Researcher: The target is a YdhG-like domain-containing protein: MKELKEKFKTIDEYIRTFPAEVQIELEKMKKTIQEVAPEATEAIRYQMPTFRLNNKNLVHFAAFKNHIGFYPIPSGIEAFKKELSLYKQGKGSVQFPLDKPVPYELVKKIVTFRVAENMKESKSGY

The starting nanobody, numbered sequentially along its chain, is: QVQLVESGGGLVQAGGSLRLSCAASGRTLSDYVVGWYRQAPGKQRELVAAIPYMGDTFYGDFVKGRFTISRGNAKNTVYLQMNSLSVEDTAVYYCAAAIYFDPYYGTFYDSDILYWGQGTQVTVSS

The two are predicted to dock like this:
């Protein structure tokens, strides 16, 4: 990450720019990801909070006006298509409305999948 | 240094279409969030659309599905396709390249905008 091009240097710096109630949800998202991916490192990519594992992006997340955007990449969306059917989805993304509980237990399952997928990719590189 | 040049403006009848282009000299636009603004005489400049490096595009409420922002195949070009134009769309249209677009507040901050184009006039006649 090049310092000259980045608005934020850390996930915590990003989180601090929002109202308190949004910060609570962003902190919960951050901690949820850390719980299932303790070896993942924090970064900012695409101007979004990002966790990286084995030199690859694992997941991203961000605050929007009325939702938290979660970005487990297209494979994470496809693997949980049934469980995510209640939510609006985009290319590699899903929207969790802020006027409803964010499904952190589902986030755990998706990140666990992404960790396993990330580990296979790293070992195949021999 | 990056220079942004807008093109594609002009005179069009109500109900018609125009496609605006924003081209960067010397660098790609793929590393920036790009936005279109407009300013009508006697009015404040207003955000028309934004396209982040990754993720969903954003539109001002007045767009009402009539405009589409996109990145060109050439990485130095961004387009604004404008359909169903009305007299209220008459304005100078500017492109901007920024390091960050805040999707929570739906805005660019002045300090995050690095480059502005000189603008292209769109005039819609009834």
């Amino acid at each position: 990450m090049k310092e000259l091009k980045e608005k934020f240097k850390t996930i915590d710096e990003y989180i601090r720019t929002f109202p308190a109630e949004v910060q609570i949800e962003l902190e919960k998202m951050k901690k949820t990801i850390q719980e299932v991916a303790p070896e993942a490192t924090e970064a900012i990519r695409y101007q979004m909070p990002t966790f990286r594992l084995n030199n690859k992006n694992l997941v991203h997340f961000a605050a929007f006006k009325n939702h938290i955007g979660f970005y487990p990449i297209p494979s994470g969306i496809e693997a949980f298509k049934k469980e995510l059917s209640l939510y609006k989805q985009g290319k590699g993304s899903v929207q969790f409305p802020l006027d409803k509980p964010v499904p952190y237990e589902l986030v755990k399952k998706i990140v666990t999948f992404r960790v396993a997928e990330n580990m296979k990719e790293s070992k195949s590189g021999y | 240094q990056v220079q942004l040049v807008e093109s594609g403006g002009g005179l069009v009848q109500a109900g018609g279409s125009l496609r605006l282009s924003c081209a960067a000299s010397g660098r790609t636009l793929s590393d920036y969030v790009v936005g279109w603004y407009r300013q009508a005489p006697g009015k404040q400049r207003e955000l028309v659309a934004a396209i982040p490096y990754m993720g969903d595009t954003f539109y001002g409420d007045f767009v009402k599905g009539r405009f589409t922002i996109s990145r060109g195949n050439a990485k130095n070009t961004v387009y604004l396709q404008m359909n169903s134009l009305s007299v209220e769309d008459t304005a100078v249209y500017y492109c901007a390249a920024a390091i960050y677009f805040d999707p929570y507040y739906g805005t660019f901050y002045d300090s995050d905008i690095l480059y502005w184009g000189q603008g292209t006039q769109v005039t819609v006649s009834s």

Modeller: Every structure and outcome here is computed, so the rankings reflect predicted interfaces and not measured affinities.

Researcher: The first round is F58Y, in the binder's CDR2. What happens?

Modeller: Predicted binding is essentially unchanged, so the starting design remains the parent. Phe58 rests against target Phe64, whereas tyrosine makes no lasting contact. That suggests this ring pairing contributes little.

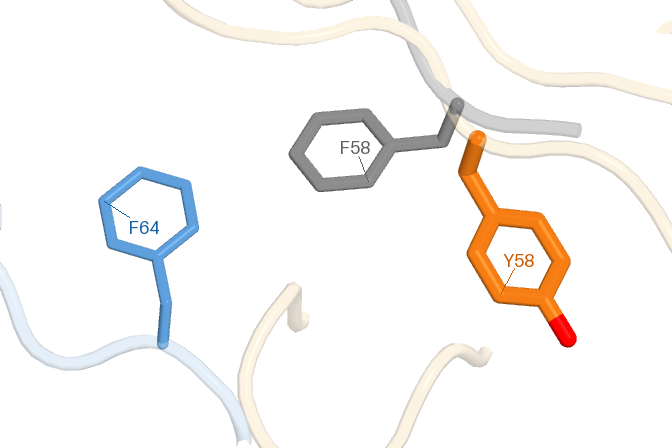
F58Y beside target Phe64, with the old side chain gray, the new one orange and target residues blue. In every panel, a dashed line is a polar contact in that particular model; a bond that most other predictions lack is treated as absent in the text.

Researcher: What about P103A, in CDR3?

Modeller: It is expected to help, and joins the parent. Alanine keeps proline's contact with target Phe64, although a backbone hydrogen bond to target Lys65 is absent in this model. Removing proline's ring may let the loop settle more comfortably, but the contacts alone don't explain the gain.

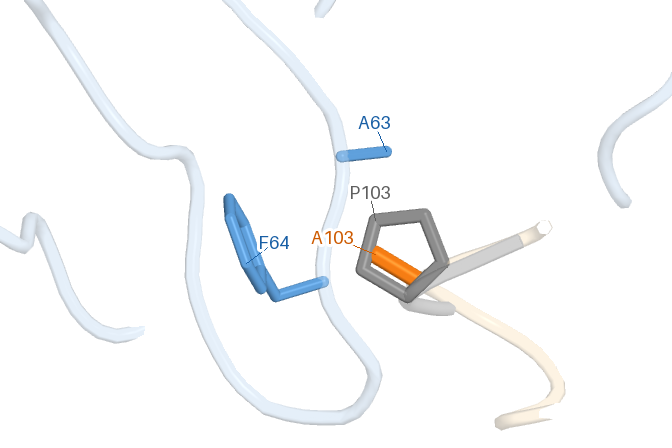
P103A with target Ala63 and Phe64.

Researcher: And A103E, Y104D and Y105L together, along the same loop?

Modeller: Predicted binding is far weaker, and the binder cannot be placed reliably. In the parent, Ala103 meets target Phe64, Tyr105 meets target Pro19, and Tyr104 lies against target Phe18, Pro19, Val22, Ala63, Phe64 and Lys65. Acidic side chains probably suit this largely nonpolar patch poorly, though the mutations' effects can't be separated.

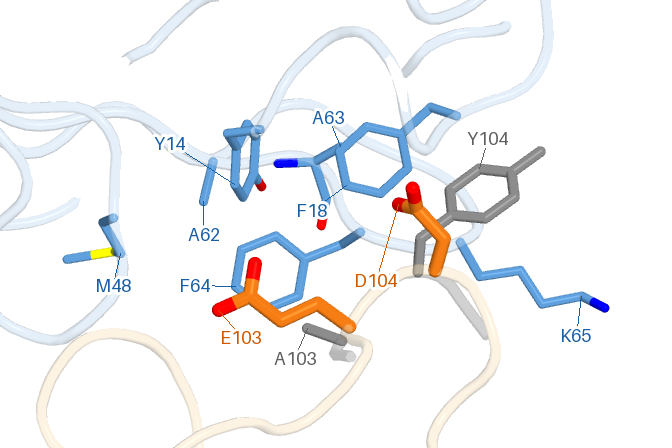
Y104D and A103E laid onto the parent's pose, near target Phe18, Ala63, Phe64 and Lys65.

Researcher: How does Y100L, also in CDR3, fare?

Modeller: It scores far below the parent. Tyr100 sits against target Lys7, Phe8 and Gln47, while the leucine variant has no dependable binding arrangement. Leucine is hydrophobic too, so the site likely needs tyrosine's flat ring, its reach or its hydroxyl.

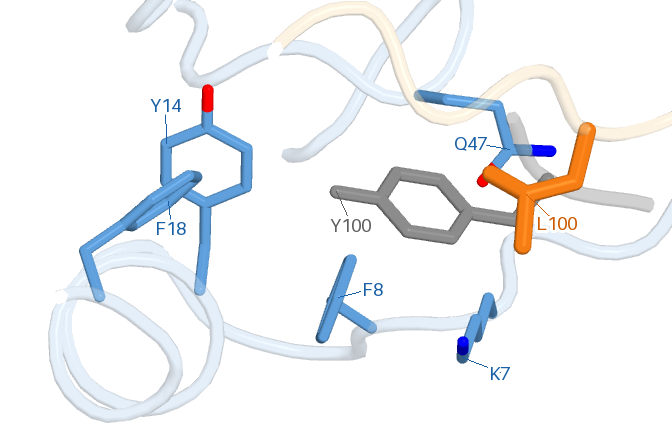
Y100L among target Lys7, Phe8 and Gln47.

Researcher: What does P52L do in CDR2?

Modeller: It is predicted to boost binding and is carried forward. Proline has no persistent contact, and leucine only grazes target Phe64. Elsewhere, binder Asp56 gains a hydrogen bond to target Tyr71, while binder Ile99 loses its backbone hydrogen bond to target Gln47. The benefit may therefore come indirectly, through an adjustment of the loop.

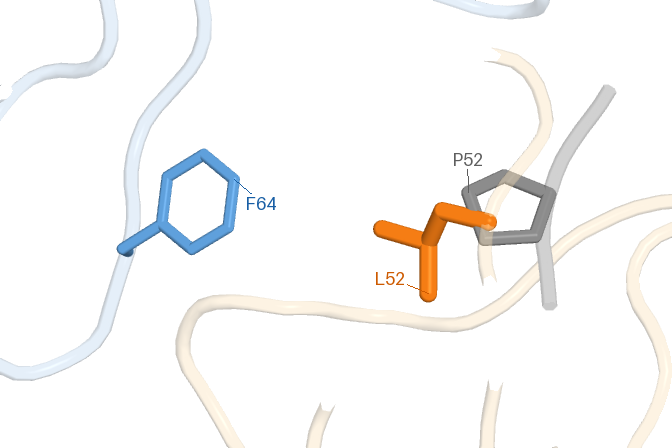
P52L near target Phe64.

Researcher: Suppose Y53T in CDR2 comes with A103W and L114D in CDR3.

Modeller: That combination is expected to hurt badly. Tyr53 lies against target Tyr46 and Gln47, which the shorter threonine hardly reaches. Trp103 retains the contact with target Phe64 and the backbone bond to target Lys65, which is present in this parent. Position 114 has no stable contact either way. Losing the ring at 53 is a plausible cause, but this round doesn't isolate it.

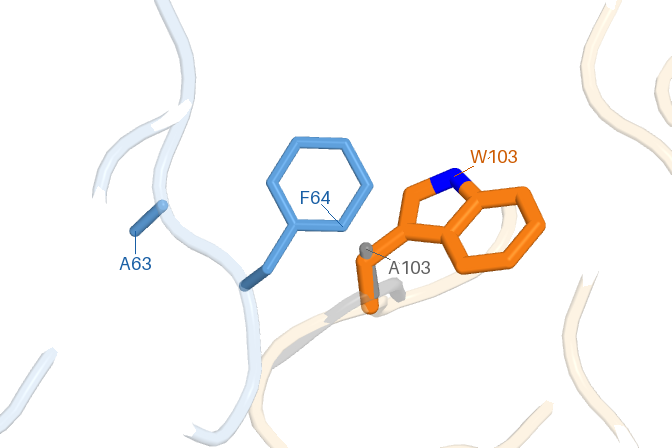
A103W beside target Ala63 and Phe64.

Researcher: What about M54I in CDR2, with Y104D and D112Q in CDR3?

Modeller: The variant scores far below the parent, with no trustworthy placement. In the parent, Met54 touches target Tyr46 and Tyr71, Tyr104 covers the nonpolar patch, and Asp112 forms a salt bridge with target Lys7. Introducing a charge at 104 and removing one at 112 could both be costly.

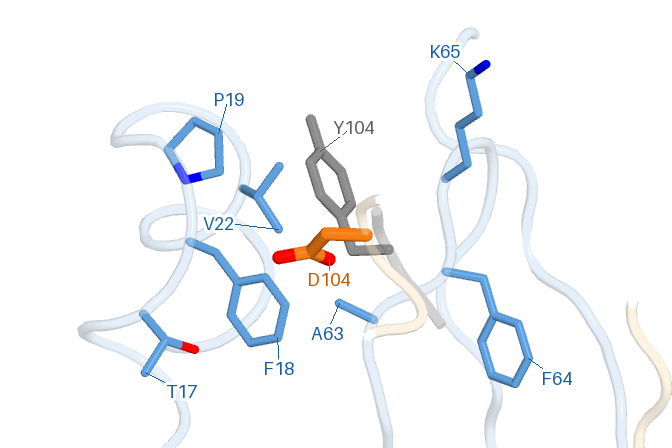
Y104D laid onto the parent's pose, with target Phe18, Pro19, Val22 and Phe64.

Researcher: And Y104R alone?

Modeller: Predicted binding is much weaker. Arginine touches target Phe18 and hydrogen-bonds to the backbone of target Thr17, but gives up tyrosine's contacts with target Pro19, Val22, Phe64 and Lys65. A flexible, charged chain apparently cannot replace a broad ring here, even with a new hydrogen bond.

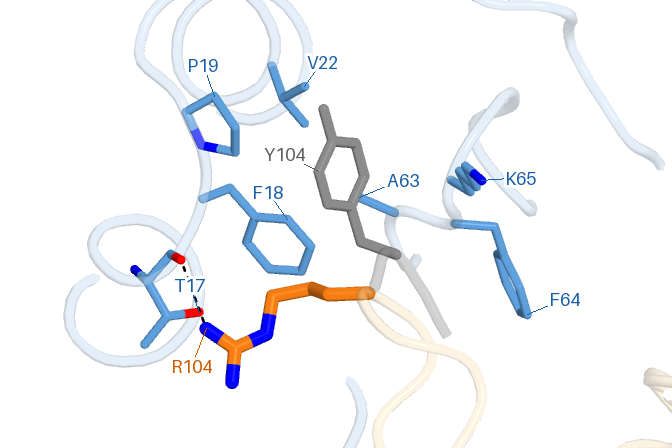
Y104R with target Thr17, Phe18, Pro19 and Phe64.

Researcher: How does R27N in CDR1 compare?

Modeller: It scores about level with the parent and isn't adopted. Arg27 only brushes target Glu3, and asparagine has no consistent partner. Despite the opposite charges, that original pairing seems too peripheral to matter.

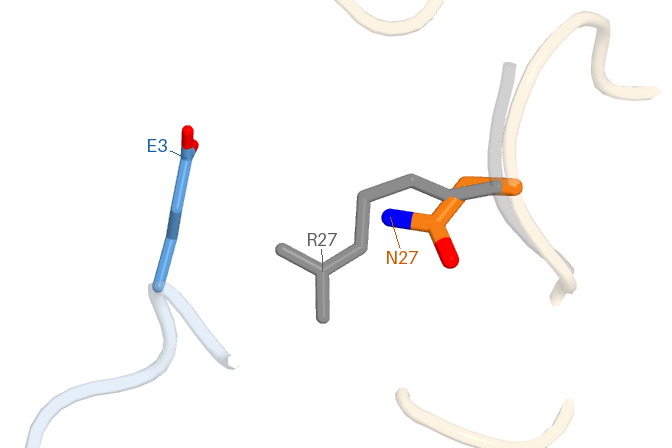
R27N near target Glu3.

Researcher: Next comes Y32I in CDR1, with Y100R and Y104M in CDR3.

Modeller: These are predicted to diminish binding sharply. Arg100 loses tyrosine's contacts with target Phe8 and Gln47 and brings a positive charge close to target Lys7, where repulsion is likely. Met104 keeps much of the nonpolar patch but misses target Val22. Ile32 gains a contact with target Leu4, which evidently doesn't compensate.

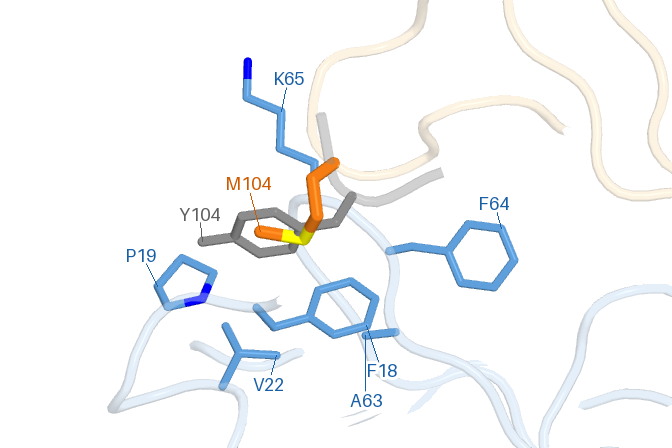
Y104M among target Phe18, Pro19, Val22 and Phe64.

Researcher: What follows from D112E, L114Q and Y115I, all in CDR3?

Modeller: They are expected to hurt. Glutamate preserves the salt bridge to target Lys7, and positions 114 and 115 have no regular contact before or after. Binder Ala103 loses its backbone bond to target Lys65, while binder Ile99 regains one to target Gln47. These mixed changes offer no clear explanation.

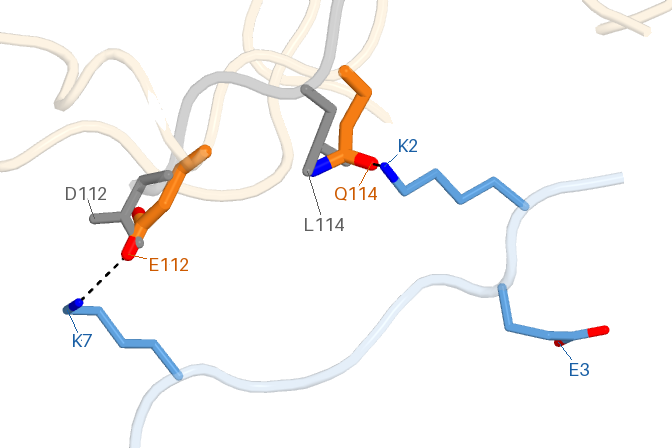
D112E and L114Q with target Lys2, Glu3 and Lys7.

Researcher: And M54L in CDR2, with A103M and L114R in CDR3?

Modeller: Predicted binding is stronger, and this becomes the parent. Leu54 keeps the contacts with target Tyr46 and Tyr71, and Met103 keeps those with target Phe64 and Lys65. Arg114 newly skims target Lys2 and Leu4. Target Gln47 also gains a contact with binder Leu52 and a backbone hydrogen bond from binder Phe101. A closer fit there may help, though no single mutation can take the credit.

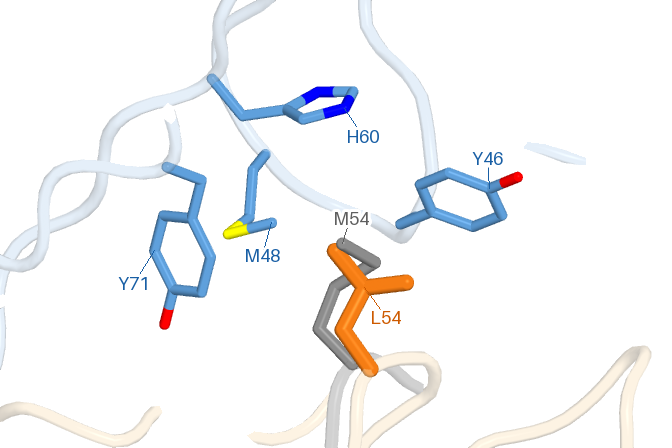
M54L amid target Tyr46, Met48, His60 and Tyr71.

Researcher: What does I99V do in CDR3?

Modeller: It scores below the new parent. Isoleucine leans on target Lys7, whereas valine, one carbon smaller, only brushes target Gln47. Binder Leu52 and Tyr105 also lose their respective contacts with target Gln47 and Pro19, so the extra carbon may help seat the surrounding loops.

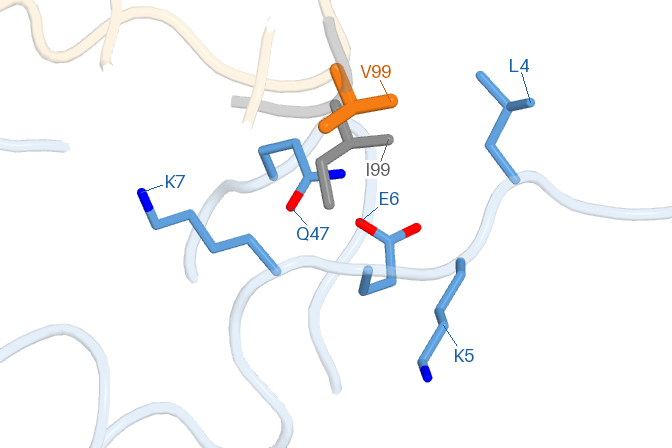
I99V near target Lys7 and Gln47.

Researcher: How about V33Q, Y53E and Y104E, one in each CDR?

Modeller: Predicted binding is far weaker, and the binder adopts a different pose. Glu104 leaves the nonpolar patch for target Lys56 and the backbone of target Asn57. Positions 33 and 53, previously near target Gln47, now lightly touch target Lys91. Exchanging both tyrosines for acids probably removes support for the original arrangement.

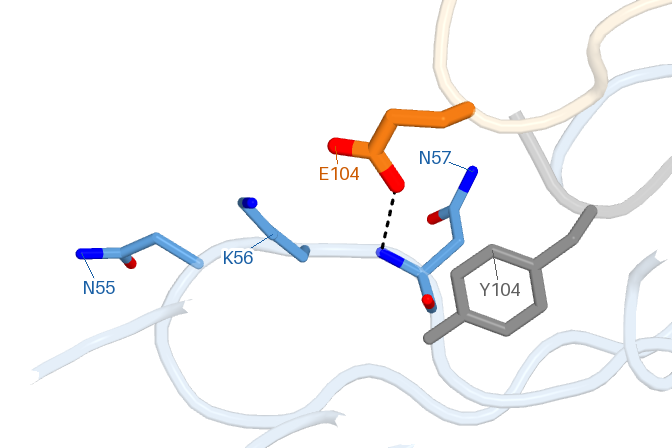
Y104E with the parent laid onto the variant's pose, beside target Asn55, Lys56 and Asn57.

Researcher: And Y104F?

Modeller: It is predicted to diminish binding. Phenylalanine keeps tyrosine's partners and adds target Ala63, but binder Leu52 and Phe101 lose their links to target Gln47, and binder Tyr105 loses target Pro19. The hydroxyl may help position the loop, although the local contacts don't show how.

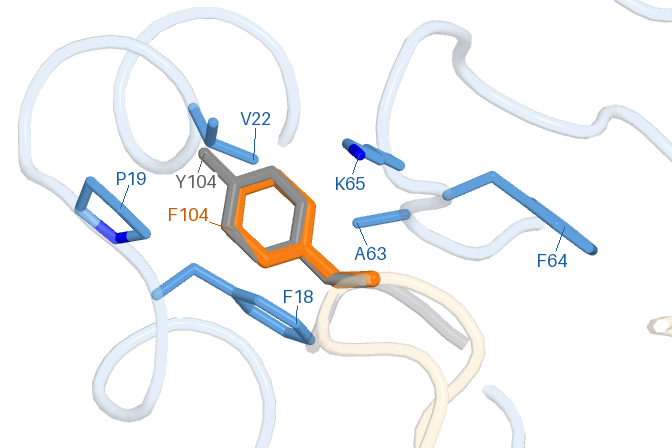
Y104F with target Phe18, Pro19, Val22, Ala63 and Phe64.

Researcher: Which design ranks highest overall?

Modeller: The one carrying P52L, M54L, P103M and L114R relative to the start. It scores far above the starting design, and its interface is predicted with confidence: QVQLVESGGGLVQAGGSLRLSCAASGRTLSDYVVGWYRQAPGKQRELVAAILYLGDTFYGDFVKGRFTISRGNAKNTVYLQMNSLSVEDTAVYYCAAAIYFDMYYGTFYDSDIRYWGQGTQVTVSS

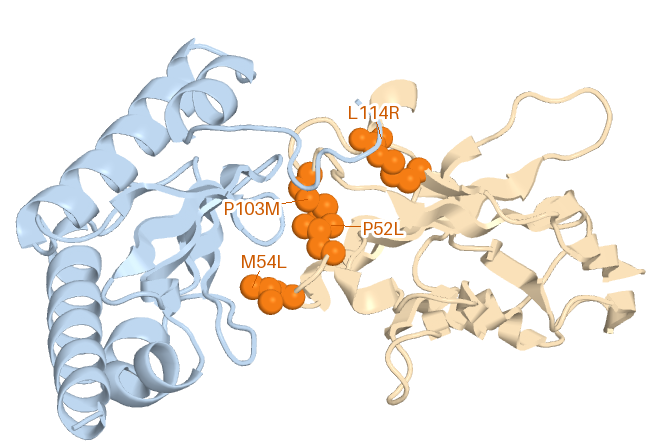
The final complex, with the target pale blue, the binder pale orange and side chains that differ from the start as orange spheres.

Researcher: So what does this target want from a binder?

Modeller: The predictions favor two tyrosines in CDR3: Tyr100 against target Lys7, Phe8 and Gln47, and Tyr104 across the patch around target Phe18, Pro19, Val22 and Phe64. Beside target Lys7, they prefer isoleucine to valine at binder position 99, and the best design retains Asp112's salt bridge. At binder position 103, alanine or methionine fits against target Phe64.

In CDR2, the favored design has Leu52 and Tyr53 against target Gln47, a nonpolar residue at 54 against target Tyr46 and Tyr71, and Asp56 hydrogen-bonded to that same Tyr71. Binder positions 27 and 58 tolerate the mutations tried.

The predictions argue against proline at 52 or 103, against replacing Tyr100, and against a charge or even a missing hydroxyl at 104. Keeping the ring at 53 also looks prudent, though that evidence comes only from combined mutations.